Student: A phenylalanine sits in a target loop just ahead of two glutamates. What protein is this?

Tutor: The dehydratase FabZ from Planctomycetia, here facing a nanobody. All structures and binding effects we discuss are computed, not measured.

Student: The target is: MKFSLIDQISEIHPGERISAIKCLSLAEEYLQDHFPRFPVMPGVLMLEAMTQTGAWLVRVTNNFSHSLTVLKEARNVKYGNFVEPGEMLIVKAELVKMDGNLASLKVSGELAGNVAVSSRIVLESYNSSGTDEPNITDQNAIRQLKQQYELLYRQHSAV

The starting nanobody, our first reference, is: EVQLQASGGGFVQPGGSLRLSCAASGATDNVYAKGWFRQAPGKEREFVSAIGSGTNPKHYYADSVKGRFTISRDNSKNTVYLQMNSLRAEDTATYYCAWSGLGRSLEDIIYWGQGTQVTVSS

A model of the two together, with the target as the first chain:
């Protein structure tokens, strides 16, 4: 199971959109290898944050029907700024179209209301069984995904 | 593939000014940060300044150059500039431009230009 790049899901509307938070920490190991003494979030990890955010929207929209949700295609990846340690990237995804097990999404990452990165992505959902019916291995993975989701999206019941 | 050409270095007296240019050739739409580094003889390469690639870019400066150096860009020429004012002897170095981007295989890459020499001496 991959490490989560996103720290929190702040808002989710199944079938429609999601908003999540990535806080960049100076302790993150990949910053050591980028610009000497000017650590910035690598562009590939900004894309991965958008991908993971979109995958949560797809999983929730499909009621966790598949154990795997992967990036099939990324188009028009455009960068507007760099992200520094101590900054918070607001990661958003909007579902544009569902076509079978393929989801097309419009995704972005924002710094203080300004777009730092954007793309159009296609995510594919599938099971290790090779069908839309999850086997026991798939069911175990789906259980773990639901547990991870509960850690990321903690609904508040009180003011 | 992006190729960077740094220019504008020279000899200047303390208190003088120089303007460095970094012109890019090739496709640059996957670049997210554009910056300048410098290296004095016998020292490690150090960060100087960076600018974001979008329409509302961030500007960032090393503490040693804040208030004296200004990073800017010209979109029509695909060029980034470093205006260096109030130059000091300790600014003497080879200056390198470096642009961070996402490669065609979705890998992070840093494009480095050739150095341009800046010498500040009376």
């Amino acid at each position: 199971m991959k490490f989560s790049l996103i720290d929190q899901i702040s808002e989710i509307h199944p079938g429609e959109r999601i908003s999540a938070i990535k806080c960049l920490s100076l302790a993150e190991e990949y910053l050591q290898d980028h610009f000497p003494r000017f650590p910035v979030m690598p562009g590939v990890l900004m894309l991965e944050a958008m991908t993971q955010t979109g995958a949560w929207l797809v999983r929730v929209t499909n009621n966790f029907s598949h154990s795997l949700t992967v990036l099939k295609e990324a188009r028009n990846v455009k960068y507007g700024n760099f992200v520094e340690p101590g900054e918070m990237l607001i990661v958003k995804a909007e579902l544009v179209k569902m076509d079978g097990n393929l989801a097309s999404l419009k995704v972005s990452g924002e710094l203080a209301g300004n777009v730092a990165v954007s793309s159009r992505i296609v995510l594919e959902s599938y099971n290790s069984s090779g069908t839309d019916e999850p086997n026991i291995t798939d069911q175990n993975a789906i259980r773990q995904l639901k547990q991870q989701y509960e850690l990321l999206y903690r609904q508040h019941s009180a003011v | 593939e992006v190729q960077l050409q740094a220019s504008g270095g020279g000899f200047v007296q303390p208190g003088g000014s120089l303007r460095l240019s970094c012109a890019a050739s090739g496709a640059t739409d996957n670049v997210y940060a554009k910056g300048w580094f410098r290296q004095a003889p016998g020292k490690e390469r150090e960060f100087v300044s960076a600018i974001g690639s979008g329409t509302n870019p961030k500007h960032y400066y090393a503490d040693s150059v804040k208030g004296r150096f200004t990073i800017s860009r010209d979109n029509s020429k695909n060029t980034v500039y470093l205006q260096m004012n109030s130059l000091r002897a300790e600014d003497t170095a080879t200056y390198y431009c470096a642009w961070s981007g996402l490669g065609r295989s979705l890998e992070d890459i840093i494009y480095w230009g050739q150095g341009t020499q800046v010498t500040v001496s009376s």

Numbering runs sequentially along each chain. In CDR3, binder Ser100 rests against target Phe35. Does Ser100 to Lys raise binding?

Tutor: It does, in the prediction, and this mutant becomes the reference. Lysine still touches Phe35, while binder Ser53 trades a hydrogen bond to target Tyr79 for one to Gly80. The contacts offer no clear reason for the gain.

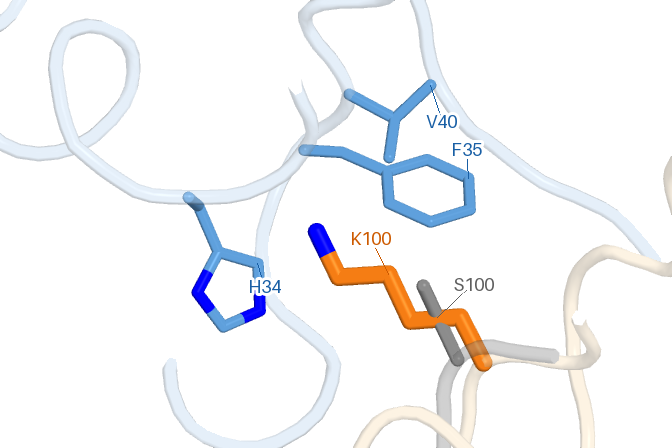
Ser100 to Lys near His34, Phe35 and Val40, with the old side chain gray, the new orange and target residues blue. Throughout, dashed lines are the polar contacts of just the one model drawn; the discussion ignores those that don't recur across predictions.

Student: In CDR2, Gly54 shares a backbone hydrogen bond with target Gly80. Is Gly54 to Phe likely to hurt?

Tutor: Yes, badly, by prediction. No reliable binding mode emerges. Such a close backbone approach probably leaves no room for a ring.

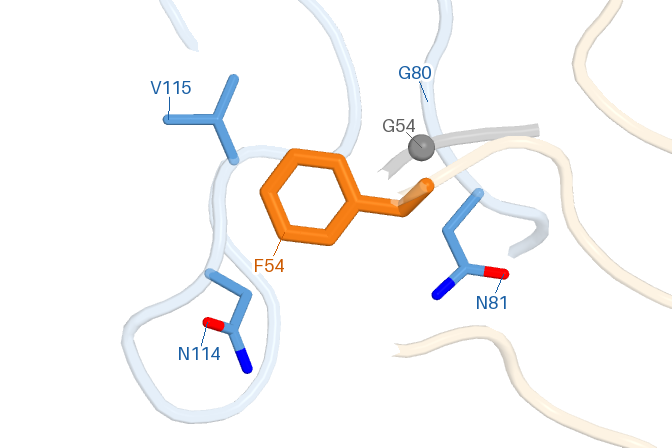
Gly54 to Phe near target Gly80, Asn81 and Asn114.

Student: Asp108 in CDR3 touches target Pro42 and hydrogen-bonds to the backbone of Gly43 and Val44. How does Asp108 to Ser change binding?

Tutor: It erodes predicted binding. Serine only grazes Pro42, and both bonds disappear. Aspartate likely suits the exposed backbone amides at the start of that helix.

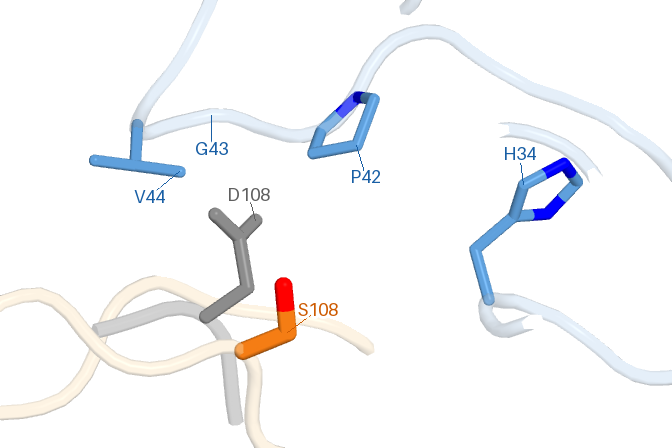
Asp108 to Ser near target Pro42, Gly43 and Val44.

Student: Lys58 in CDR2 lies along target Asn81 and Phe82, hydrogen-bonds to both, and forms salt bridges with Glu84 and Glu87. Which way does binding move with Lys58 to Val?

Tutor: Sharply downward, in the model. Valine keeps the Asn81 bond and some packing, but loses both salt bridges and the Phe82 bond. This acidic patch seems to need a positive charge, suitably placed.

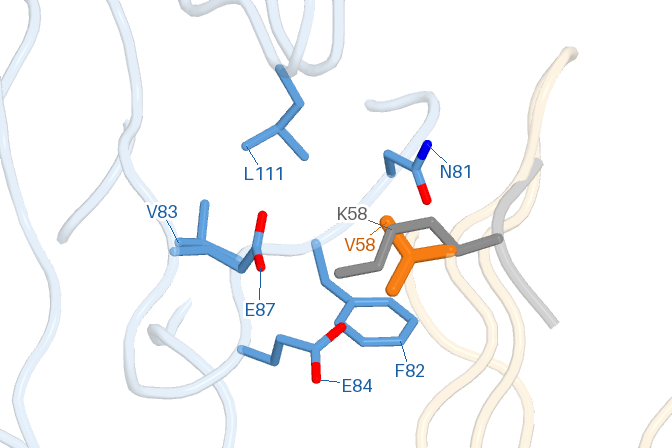
Lys58 to Val near target Phe82, Glu84 and Glu87.

Student: Tyr32 in CDR1 contacts target Pro42, Gly43, Met46, Tyr79 and Phe82, bonding to the Gly43 backbone, while our Lys100 touches Phe35. Is Tyr32 to Asn with Lys100 to Ser a better binder than the reference?

Tutor: Yes, it is predicted to be, and both replacements carry forward. Asn32 hydrogen-bonds to the target's Met41 backbone and still touches Tyr79. Binder Ser100, Ala33 and Phe37 now meet target Phe38. Since position 100 returns to its original serine, the advance over the start belongs to Asn32, whose smaller size may let the surfaces settle differently.

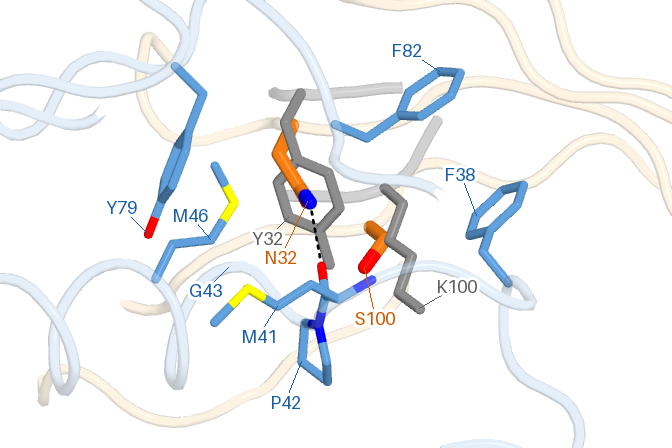
Tyr32 to Asn and Lys100 to Ser near target Phe38, Met41 and Tyr79.

Student: Ala98 in CDR3 now sits against target Phe38. Does the Ala98 to Asp mutant hold on more tightly?

Tutor: Seemingly not; its predicted grip loosens greatly. Aspartate finds no stable partner, the binder shifts, and its framework Phe37 loses target Pro36, Arg37 and Phe38. Burying a charge beside an aromatic ring is probably costly.

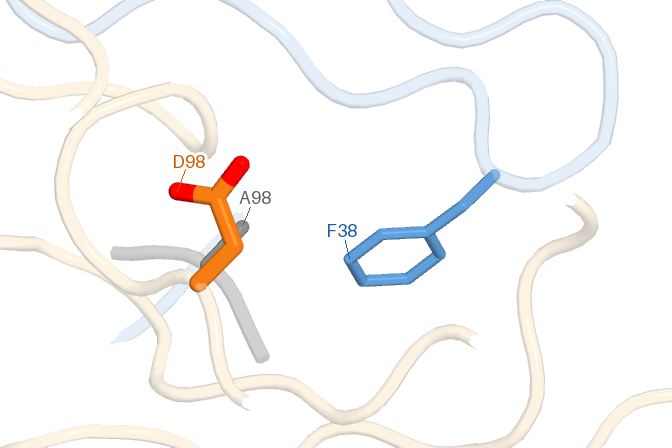
Ala98 to Asp near target Phe38.

Student: Gly52 in CDR2 just brushes target Gly80, Asn81 and Phe82. Does Gly52 to Asn raise binding?

Tutor: It doesn't; predicted binding falls steeply, with no trustworthy placement of the binder. There may be no space for a side chain, or the loop may need glycine's flexibility.

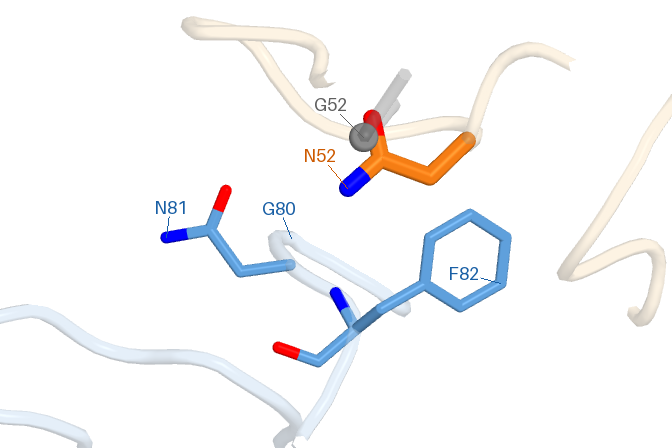
Gly52 to Asn near target Gly80, Asn81 and Phe82.

Student: Nearby, binder Ala50 contacts target Phe38 and Phe82. Is Ala50 to Pro, together with Gly52 to Leu at that lightly touching position, likely to hurt?

Tutor: Yes, the predicted damage is severe, and the complex is left uncertain. Proline could distort the strand and leucine could crowd the target, but their effects cannot be separated.

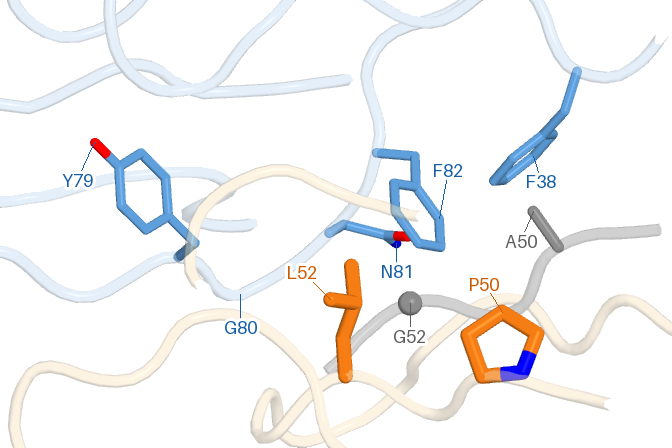
Ala50 to Pro and Gly52 to Leu near target Phe38, Gly80 and Phe82.

Student: Asn30 in CDR1 skims target Val77 and Tyr79, and Pro57 in CDR2 skims Asn81. What do Asn30 to Phe and Pro57 to His do together?

Tutor: They strongly erode predicted binding, leaving no dependable arrangement. The original light contacts don't explain this; either replacement might disturb its loop's shape.

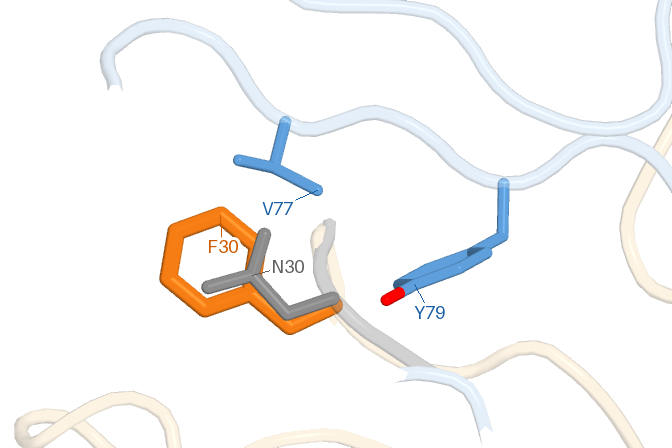
Asn30 to Phe near target Val77 and Tyr79.

Student: Back to binder Lys58, paired with target Glu84 and Glu87. Which direction does binding take with Lys58 to Arg?

Tutor: Far downward, as computed. Arginine keeps the salt bridges and hydrogen bonds and also reaches target Leu111. However, binder Ala50 loses Phe82 and binder Ser53 loses its Gly80 bond. Charge alone appears insufficient, and the larger group may displace CDR2.

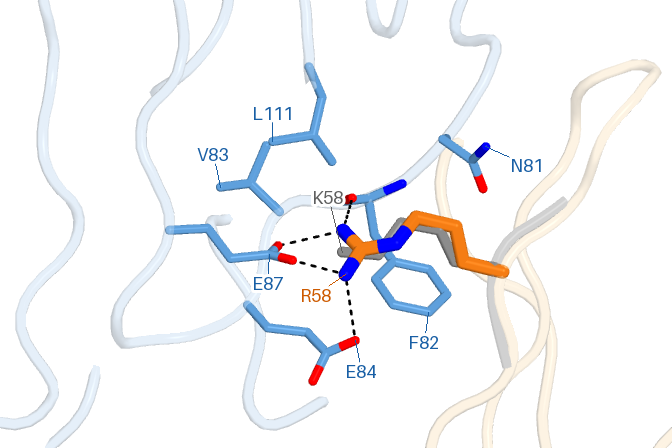
Lys58 to Arg near target Glu84, Glu87 and Leu111.

Student: Binder Asn32 bonds to target Met41 and touches Tyr79. Does Asn32 to Lys beat the reference?

Tutor: No, it is modelled as a much poorer binder. Lysine lies against target Gly43, Tyr79 and Phe82 without the Met41 bond. Binder Asp108 regains its bonds to the helix, but binder Ala33 loses Phe38. As with tyrosine, a longer side chain seems to fit less well.

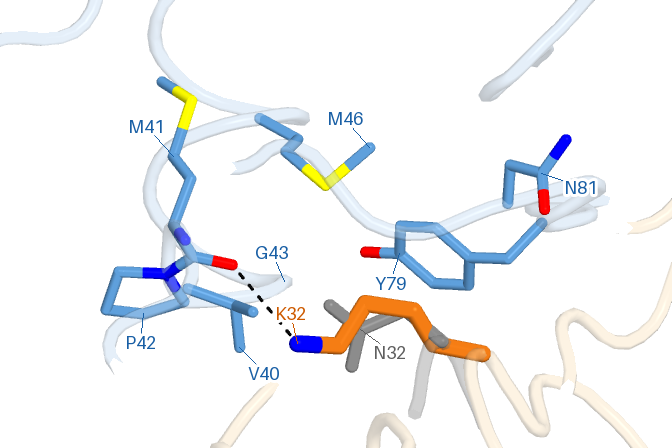
Asn32 to Lys near target Met41, Gly43 and Tyr79.

Student: Ala33 in CDR1 touches target Phe38 and Phe82, and binder Gly52 brushes Gly80 through Phe82. Does Ala33 to Val with Gly52 to Pro tighten the hold?

Tutor: Seemingly not; the predicted hold is far looser, with no convincing docked position. Every mutant lacking Gly52 fares this way, so valine's own effect is unknown.

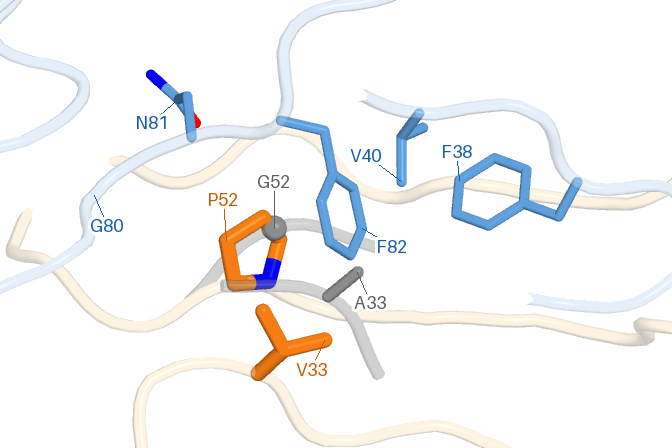
Ala33 to Val and Gly52 to Pro near target Phe38, Gly80 and Phe82.

Student: Leu106 in CDR3 nestles against target Leu47 and Ala74, while binder Pro57 grazes Asn81. Do Pro57 to Leu and Leu106 to Trp raise binding?

Tutor: They don't; they lower predicted binding drastically, and the binder's position is unresolved. Tryptophan may be too big, or the loop may need its proline. Neither replacement appears alone.

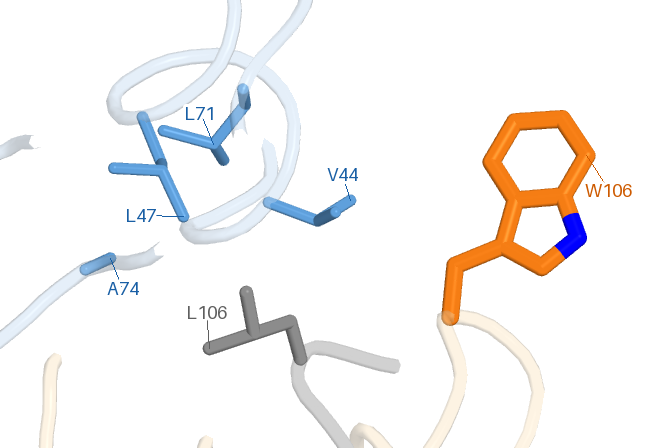
Leu106 to Trp, overlaid on the reference's pose, near target Leu47 and Ala74.

Student: Is Asn30 to Glu likely to hurt, where the binder lightly meets target Val77 and Tyr79?

Tutor: Yes, it is expected to weaken the interaction. Glutamate makes the same faint contacts, so they don't account for the loss.

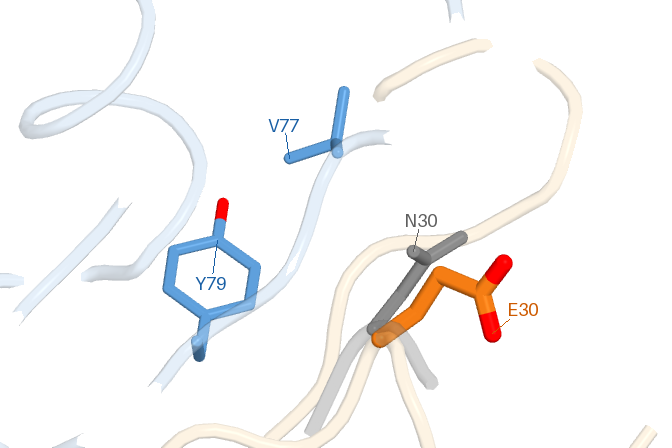
Asn30 to Glu near target Val77 and Tyr79.

Student: Val31 in CDR1 hardly reaches target Tyr79. How does Val31 to Trp change binding?

Tutor: It cuts predicted binding heavily. Tryptophan also only grazes Tyr79, while binder Arg45, Tyr60 and Ala98 lose target Pro36, Val40 and Phe38, respectively. The bulk may unsettle the fit indirectly.

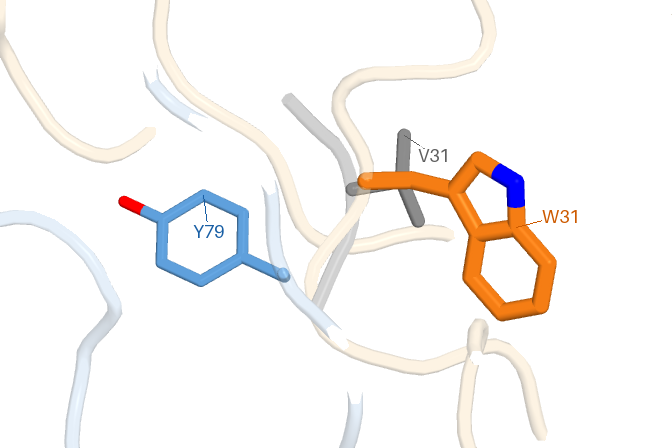
Val31 to Trp near target Tyr79.

Student: Which design is best overall?

Tutor: The one differing from the start only by Tyr32 to Asn. It is predicted to bind far better than the start, with a confidently modelled interface: EVQLQASGGGFVQPGGSLRLSCAASGATDNVNAKGWFRQAPGKEREFVSAIGSGTNPKHYYADSVKGRFTISRDNSKNTVYLQMNSLRAEDTATYYCAWSGLGRSLEDIIYWGQGTQVTVSS

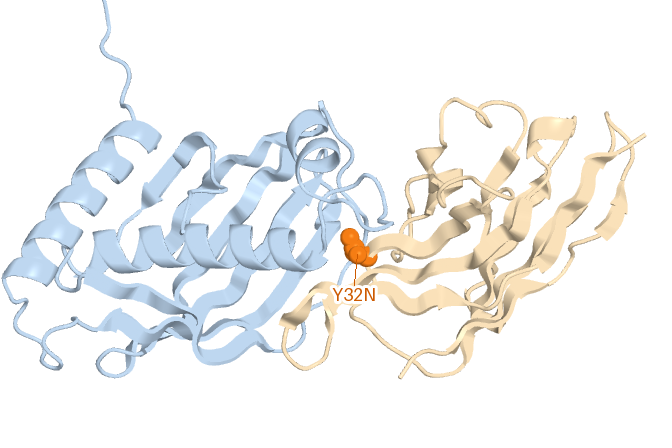
The final complex, target pale blue and binder pale orange, with Tyr32 to Asn as orange spheres.

Student: What does this target want from a binder?

Tutor: The predictions favor a short polar side chain at binder position 32, bonding to the target's Met41 backbone, and lysine specifically at 58, facing Glu84 and Glu87. They favor glycines at 52 and 54 beside target Gly80, and aspartate at 108, which in the best design pairs with target Arg37.

Target Phe38 is surrounded by the binder's small Ala33, Ala50 and Ala98 and its aromatic Phe37 and Phe47, while binder Leu102 and Leu106 cover the helix at target Val44 and Leu47. The predictions argue against a negative charge at 98, added bulk in CDR2, and treating lightly touching positions such as 30 and 31 as free space.